# Fitting a minibinder to a Clostridium putative Se/S carrier protein-like domain

The surface covered by this binder combined helices and strands, with an isoleucine-rich hydrophobic patch flanked by polar and charged side chains. It belonged to a putative Se/S carrier protein-like domain-containing protein from Clostridium.

Target sequence, possibly one domain of the protein: MYKNEQSQCLLVFASRNQAVFLFNKLIKKGYKVKLISTPCSISAGCTQSIKFMENDIQAIMAEAKNSNMIIKGIYQITKNGAKYSYIKII

Starting minibinder, 94 residues: STKRILRRLVKIMEKHMSKKNRKMLKKMIKEMPSKELLKNIKKAIKNAKKIAKKNPKKYRLFIGPKDKKGKIEVLPFRISKKDLKKLIKIVKNQ

Backbone model:
Amino acid sequence: MYKNEQSQCLLVFASRNQAVFLFNKLIKKGYKVKLISTPCSISAGCTQSIKFMENDIQAIMAEAKNSNMIIKGIYQITKNGAKYSYIKII
Amino acid sequence: STKRILRRLVKIMEKHMSKKNRKMLKKMIKEMPSKELLKNIKKAIKNAKKIAKKNPKKYRLFIGPKDKKGKIEVLPFRISKKDLKKLIKIVKNQ
């Protein structure tokens, strides 16, 4: 295994309130997640997104669906040096 | 011919899937219209090409979602470069 950590993903919402609500639920359930400002390359608005480890994608999407969240997309986060890029995967 | 194309794609993809994800894929095949599932697999292949371009040697597929308002089934799995090329070829020759 030549990598020490798995890729991170970003769950992007239509509204900031949805991101905060699901984030709090995920924290209470013990998921390793972070609430971040949505990158400007993804959305021009003042929205928030949930950053999570790629391996949790199925469980986190199930929680989002059970909470009736409106998902704009899921992105894989790629770091090249100091620069981040985001590839939409869902 | 949509079902024939799906069968070819699934045969290649399932070799790379966990037991859990193979079960989930079988459920998708049974429950989703073949046309919609093929569309989602084509999108997954397109995104895998983008991932590999940005992250050399990272060959990953993410199949989903099943429904905007319903339950989303996301099938993540790694794939070899050789088999990703096979998937691309099958979709292109359609």

At the start, the binder's third helix lay against target strand residues Gln76, Ile87 and Lys88. Its strands and loops covered Glu54, Ile57, Gln58 and Met61 on the target's helical side and reached across to Ile89 and Ile90.

All structures and outcomes here are a model's predictions, plausible but untested by experiment. Each trial mutated the running best, and only improvements were carried forward.

## Trial 1: F62I

F62I made the design less likely to bind, by the model. From the binder's first strand, Phe62 had touched target Glu54, Ile57 and Ile89, whereas isoleucine reached only Ile57. Hydrogen bonds elsewhere to target Gln58 and Thr78 also disappeared. The shorter, branched side chain probably could not bridge the target's helix and strand.

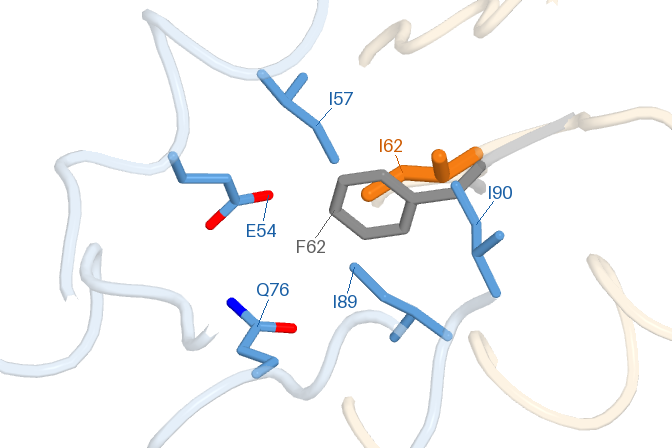
F62I, with the old side chain in gray, the new one in orange, and target residues including Glu54, Ile57 and Ile89 in blue. Only one of the repeated predictions is pictured each time, with dashes for its possible hydrogen bonds; only those that persist from model to model count as bonds in the text.

## Trial 2: F62Y, K69Q and P76N

Together, F62Y, K69Q and P76N came out far behind in the prediction. They added a hydroxyl to the binder's Phe62 ring, replaced a loop lysine that grazed target Lys65, and removed a second-strand proline resting on target Ile57 and Gln58. The model could no longer place the binder reliably, and no single mutation could be blamed.

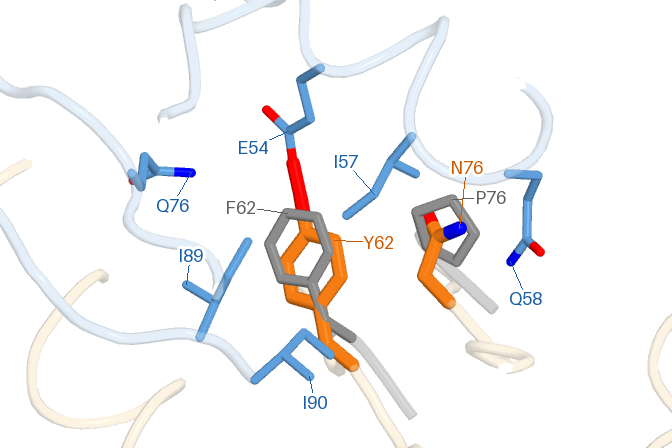
F62Y and P76N, shown with target Glu54, Ile57, Gln58 and Ile89.

## Trial 3: K58A

K58A was predicted to be damaging. The binder's loop residue Lys58 had formed a hydrogen bond with target Ser7 and a salt bridge with target Glu54. Alanine's side chain can form neither, which may explain why the binder's position became uncertain.

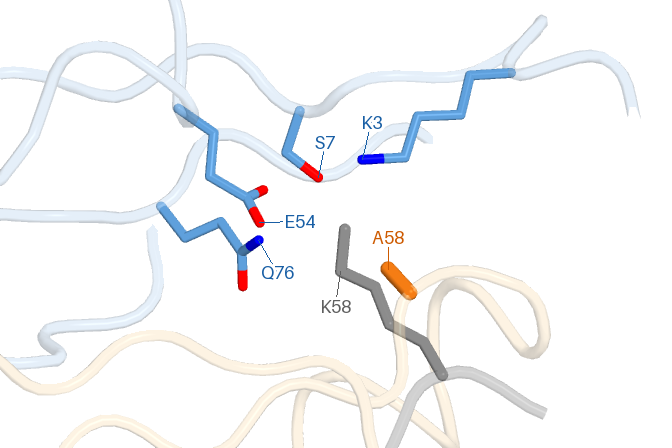
K58A beside target Lys3, Ser7, Glu54 and Gln76.

## Trial 4: K50M, I51M and F62W

The variant with K50M, I51M and F62W was expected to be a much weaker binder. In the binder's third helix, Lys50 and Ile51 had leaned on target Ile87, with Ile51 also meeting target Gln76. No dependable arrangement emerged for the mutant. Tryptophan may have been too bulky for the phenylalanine site, though the methionines could also have contributed.

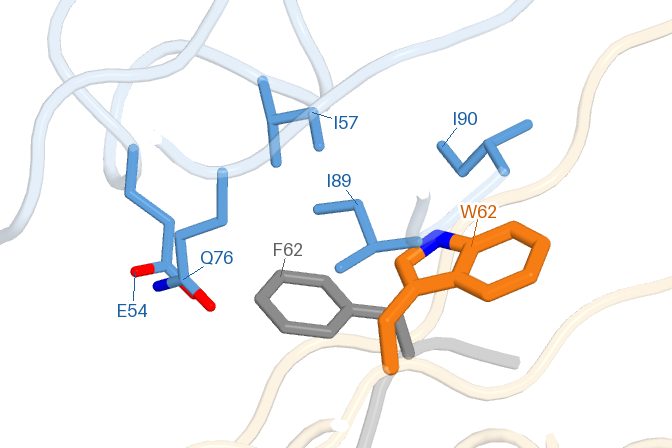
F62W with target Glu54, Ile57, Gln76, Ile89 and Ile90.

## Trial 5: F62L

With F62L alone, the design fell far behind in the prediction. Where phenylalanine had spanned target Glu54, Ile57 and Ile89, leucine left the model unsure how the proteins met. Leucine and isoleucine are both hydrophobic, so the site seemed to depend on the ring's flat shape and reach as well.

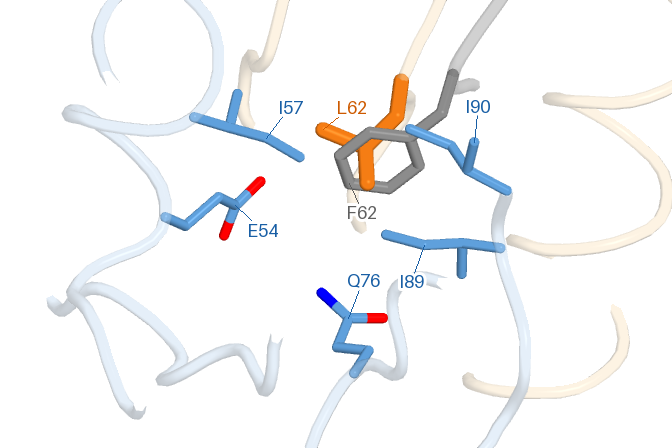
F62L near target Glu54, Ile57 and Ile89.

## Trial 6: G64R

By the model, G64R left the design much less likely to bind. Gly64, in a binder loop, had only brushed target Ile90, and the arginine variant could not be positioned with confidence. A charged group may have been a poor match for that hydrophobic neighborhood.

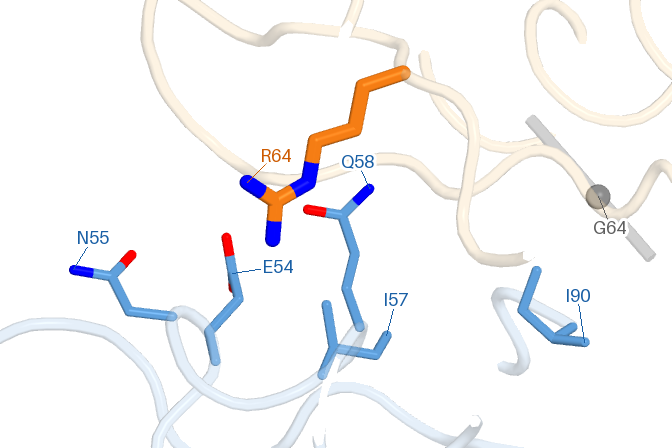
G64R laid onto the earlier design's pose, with target Glu54, Ile57, Gln58 and Ile90.

## Trial 7: M28F

M28F came out ahead in the prediction and became the running best. Neither side chain at this position in the binder's second helix made lasting contact with the target. Elsewhere, however, binder Asn47 now met target Ile89, binder Phe62 reached target Ile90, and binder Arg78 formed a salt bridge with target Glu5. The new ring may have adjusted the binder's own packing, and with it the presentation of the interface.

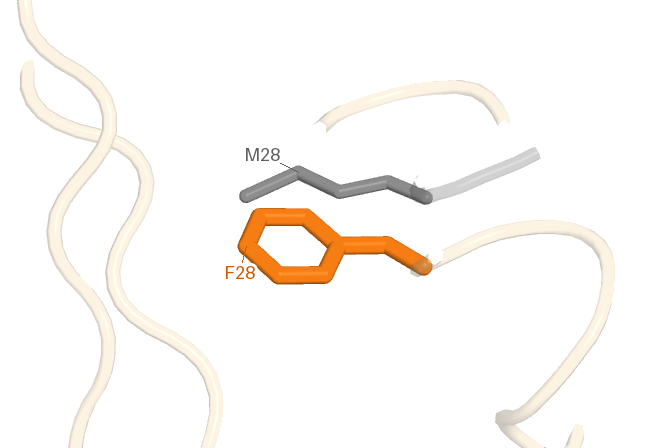
M28F, with no target residue close enough to be drawn.

## Trial 8: K71L

Adding K71L was expected to give a weaker binder than the running best. The binder's loop lysine had lain against target Lys65, and leucine kept that contact while adding target Asn68. But binder Lys58 lost its salt bridge to target Glu54, and some packing on target Ile87 and Ile89 went too. These losses apparently outweighed the local gain.

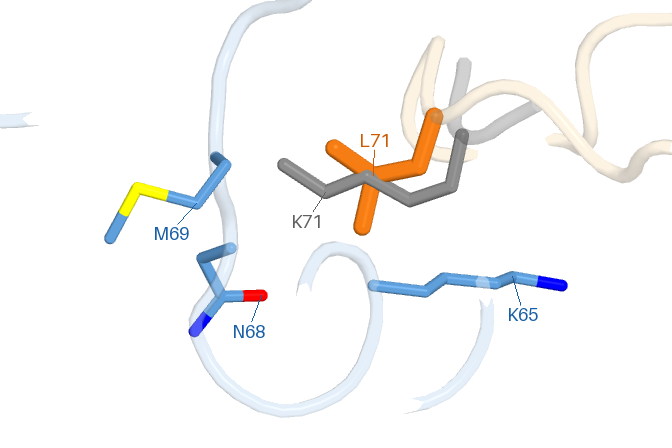
K71L alongside target Lys65, Asn68 and Met69.

## Trial 9: R60I

The model predicted R60I to be severely damaging. Arg60, on the binder's first strand, had formed a salt bridge with target Glu54, and with isoleucine there the model found no trustworthy placement. A long, positive side chain probably suited this acidic spot in a way that a short hydrocarbon could not.

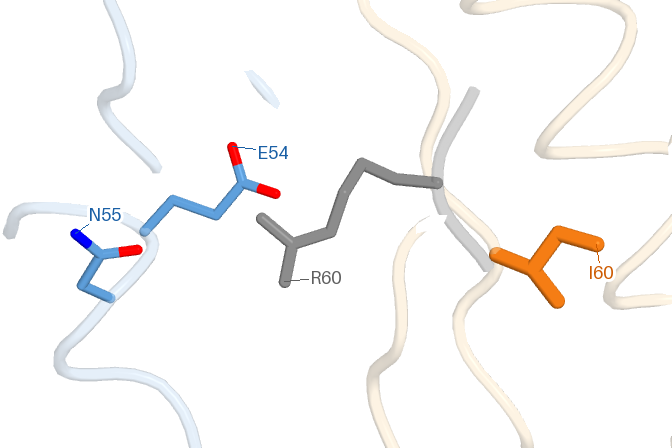
R60I with target Glu54 and Asn55.

## Trial 10: K20N

K20N put the design far behind in the prediction. Lys20 in the binder's second helix had skimmed target Gln58, while asparagine made no consistent contact. The contacts of binder Phe62 with target Ile90 and binder Arg78 with target Glu5, both acquired with M28F, vanished. These modest changes did not fully explain so large a setback.

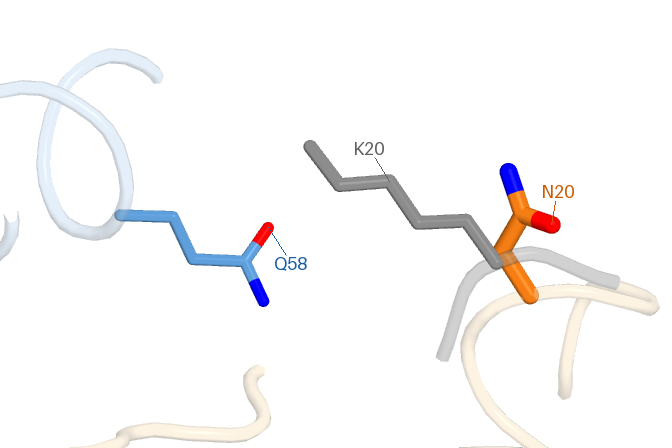
K20N next to target Gln58.

## Trial 11: K43E

K43E was predicted to be advantageous, and it joined M28F in the running best. Lys43, in the binder's third helix, had held a positive charge close to target Lys88. Glutamate found no stable partner on the target, and binder Arg78 lost its salt bridge to target Glu5. The benefit therefore plausibly came from relieving repulsion, which requires no new bond.

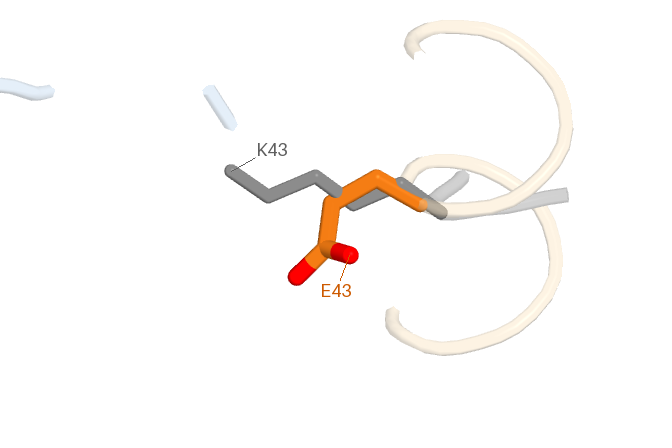
K43E, with no target residue within drawing distance.

## Trial 12: K20E, K50M and N55D

Combining K20E, K50M and N55D made binding far less likely, by the model. Binder position 20 stayed clear of the target, and Met50 preserved the contact with target Ile87. The binder's loop residue 55 lost its light touch on target Gln76 and Thr78. Meanwhile, binder Lys58 gave up its bonds to target Ser7 and Glu54 and settled against target Glu5. The shift toward negative charge may have disturbed this polar edge, but the mutations' separate effects were unresolved.

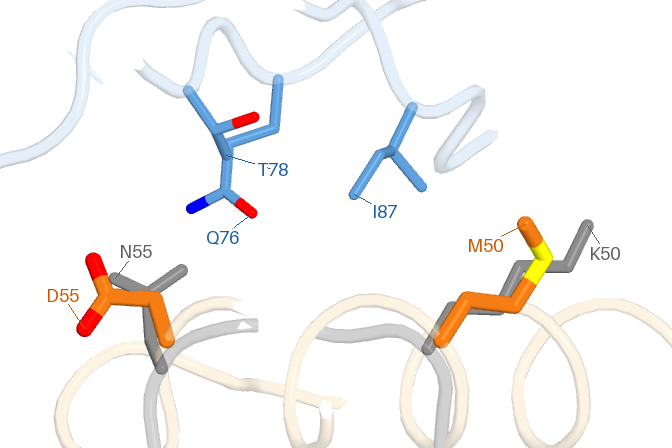
K50M and N55D with target Gln76, Thr78 and Ile87.

## Trial 13: I63V

I63V was expected to yield a much weaker binder. Isoleucine and valine alike made only glancing contact with target Ile90 from the binder's first strand, so the contacts did not explain the result. The extra carbon of isoleucine may have helped support the binder's fold beside Phe62.

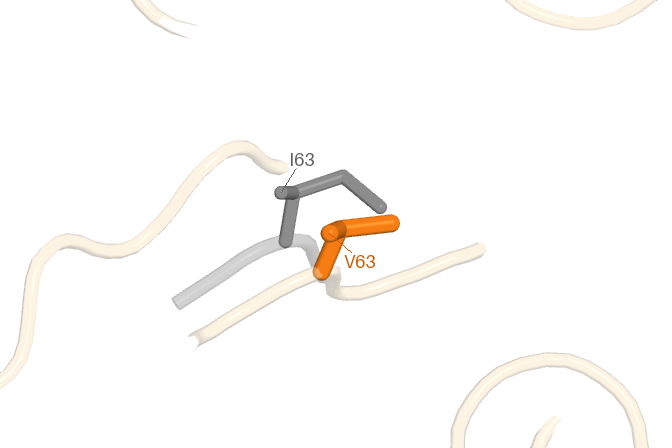
I63V, with no target residue near enough to show.

## Trial 14: K71L, I72L and P76Y

The design carrying K71L, I72L and P76Y was more likely to bind, by the model, and all three mutations entered the running best. In the binder's loop, Leu71 stayed against target Lys65 and traded a hydrogen bond to target Asn68 for packing. Binder Leu72 retained target Met61 and Ile90 and extended to target Ile71 and Ile74, covering more of the hydrophobic patch.

On the binder's second strand, Tyr76 kept proline's contacts with target Ile57 and Gln58. It added packing against target Glu54, hydrogen bonds to target Glu54 and Asn55, and a backbone hydrogen bond to Gln58. A ring tipped with a hydroxyl seemed well suited to this partly polar surface.

Elsewhere, binder Asp67 gained a salt bridge to target Lys65, while binder Lys58 lost its bridge to target Glu54 and binder Val74 its backbone bond to target Gln58. Since K71L alone had been unfavorable earlier, the other mutations were the likelier contributors, though neither was tested separately.

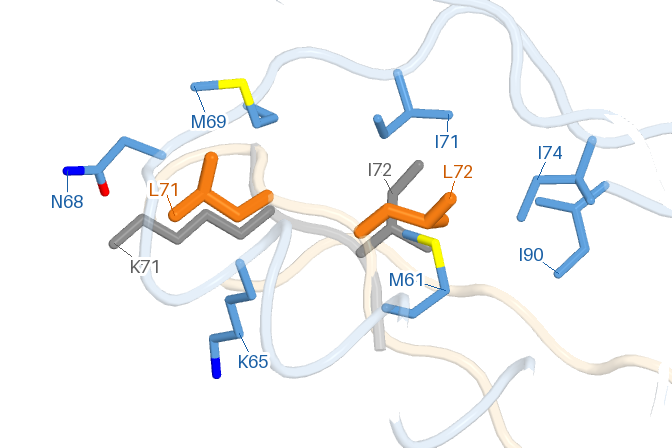
I72L and K71L with target Met61, Lys65, Asn68, Ile71, Ile74 and Ile90.

## Trial 15: K85E

In the prediction, K85E came out behind the running best. This position in the binder's fourth helix had no persistent target contact before or after. Binder Val74 regained its backbone bond to target Gln58, but binder Asn47 and Ile51 parted from target Ile89, and Phe62 from target Ile90. The charge reversal seemed to loosen the hydrophobic packing indirectly.

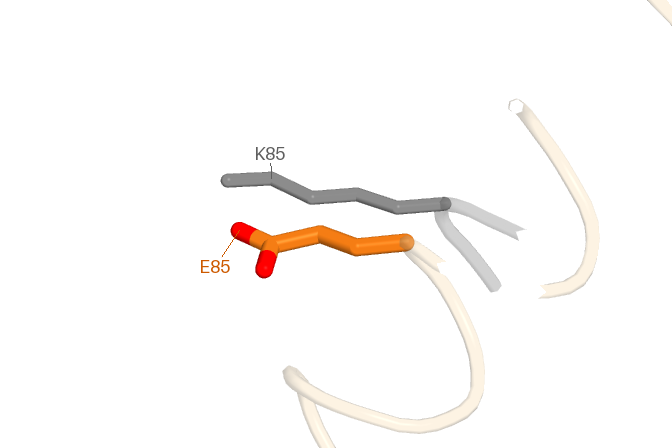
K85E, with no target residue close enough to appear.

## Trial 16: G64M

G64M was predicted to be tolerated, leaving the running best unchanged. Where the binder's loop glycine had grazed target Ile90, methionine lay against both Ile89 and Ile90. In exchange, binder Ile51 and Phe62 lost their respective contacts with those residues, and binder Asn47 lost its hydrogen bond to the backbone of target Lys88. Gains and losses apparently cancelled. Since a long, neutral side chain fitted, arginine's earlier difficulty may have been its charge.

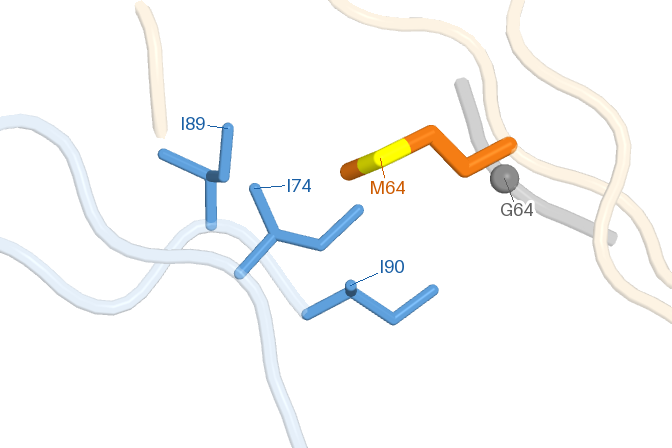
G64M beside target Ile74, Ile89 and Ile90.

## Trial 17: I45V, A48G and E73S

I45V, A48G and E73S together came out about level in the prediction and were not kept. Positions 45 and 48 in the binder's third helix did not engage the target in either form. The binder's loop residue Glu73 had made a salt bridge with target Lys65, which serine replaced with a hydrogen bond. Binder Asp67 also lost its bridge to Lys65. In possible compensation, binder Lys27 no longer sat near that like charge, and binder Lys58 paired again with target Glu54.

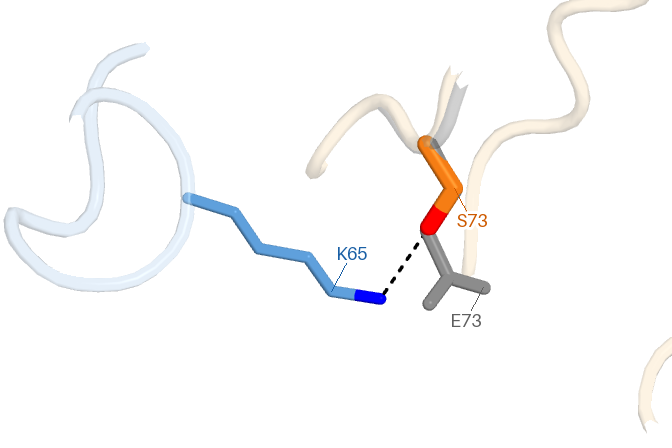
E73S with target Lys65.

## Trial 18: K46R

With K46R, the design was about as likely to bind as before, by the model, so the running best stood. Neither residue held a contact with the target from this site in the binder's third helix. Exchanging one long, positive side chain for another presumably changed little.

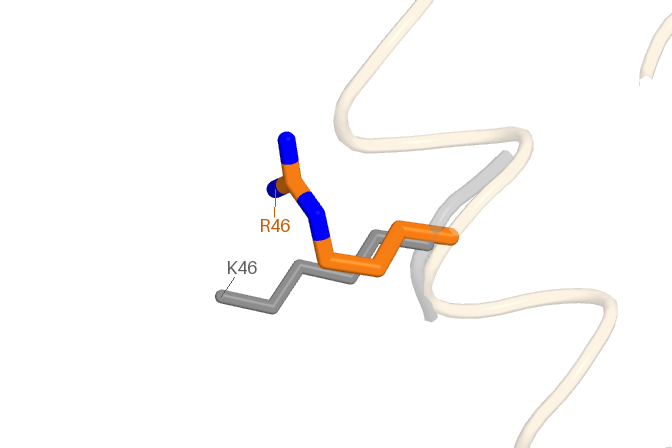
K46R, with no target residue in drawing range.

## The final design

The overall best design came from trial 14 and carried M28F, K43E, K71L, I72L and P76Y. It was expected to be a much stronger binder than the starting design, and its interface was modelled with confidence.

Final sequence: STKRILRRLVKIMEKHMSKKNRKMLKKFIKEMPSKELLKNIKEAIKNAKKIAKKNPKKYRLFIGPKDKKGLLEVLYFRISKKDLKKLIKIVKNQ

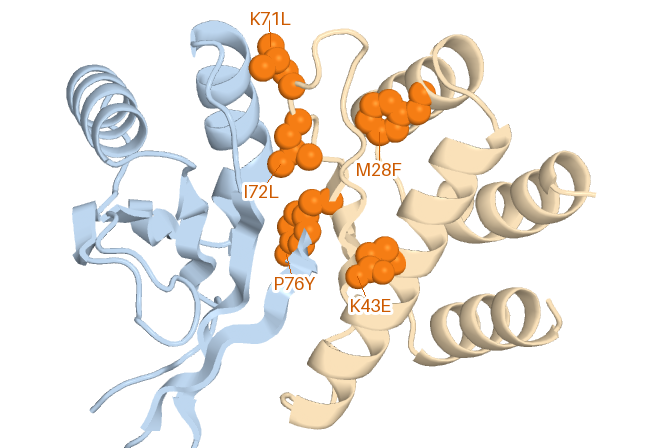
The whole final complex, with the target in pale blue, the binder in pale orange, and side chains that differ from the start as orange spheres.

## What this target wants from a binder

The predictions favored broad hydrophobic coverage. At binder position 62 they preferred phenylalanine, spanning target Ile57, Ile89 and Ile90, over isoleucine or leucine. Binder Leu72 and Val74 extended the coverage across target Met61 and nearby isoleucines, while binder Lys50, Ile51 and Lys54 lay against target Ile87.

At the polar edge, the predictions favored binder Arg60 opposite target Glu54 and binder Lys58 reaching target Ser7. The best design also had Tyr76 packing and hydrogen bonding along the target's helix, although its benefit was seen only together with Leu71 and Leu72. Binder Asn21 and Asn47 supplied hydrogen bonds to target Gln58 and Lys88, and the binder's acidic Asp67 and Glu73 faced target Lys65. Away from direct contact, the model preferred phenylalanine at binder position 28 and glutamate at 43.

The predictions argued against a positive charge near target Lys88, arginine at binder position 64, and nonpolar replacements for binder Lys58 or Arg60. They also favored keeping binder Lys20, Ile63 and Lys85, where mutations proved costly despite little or no contact with the target.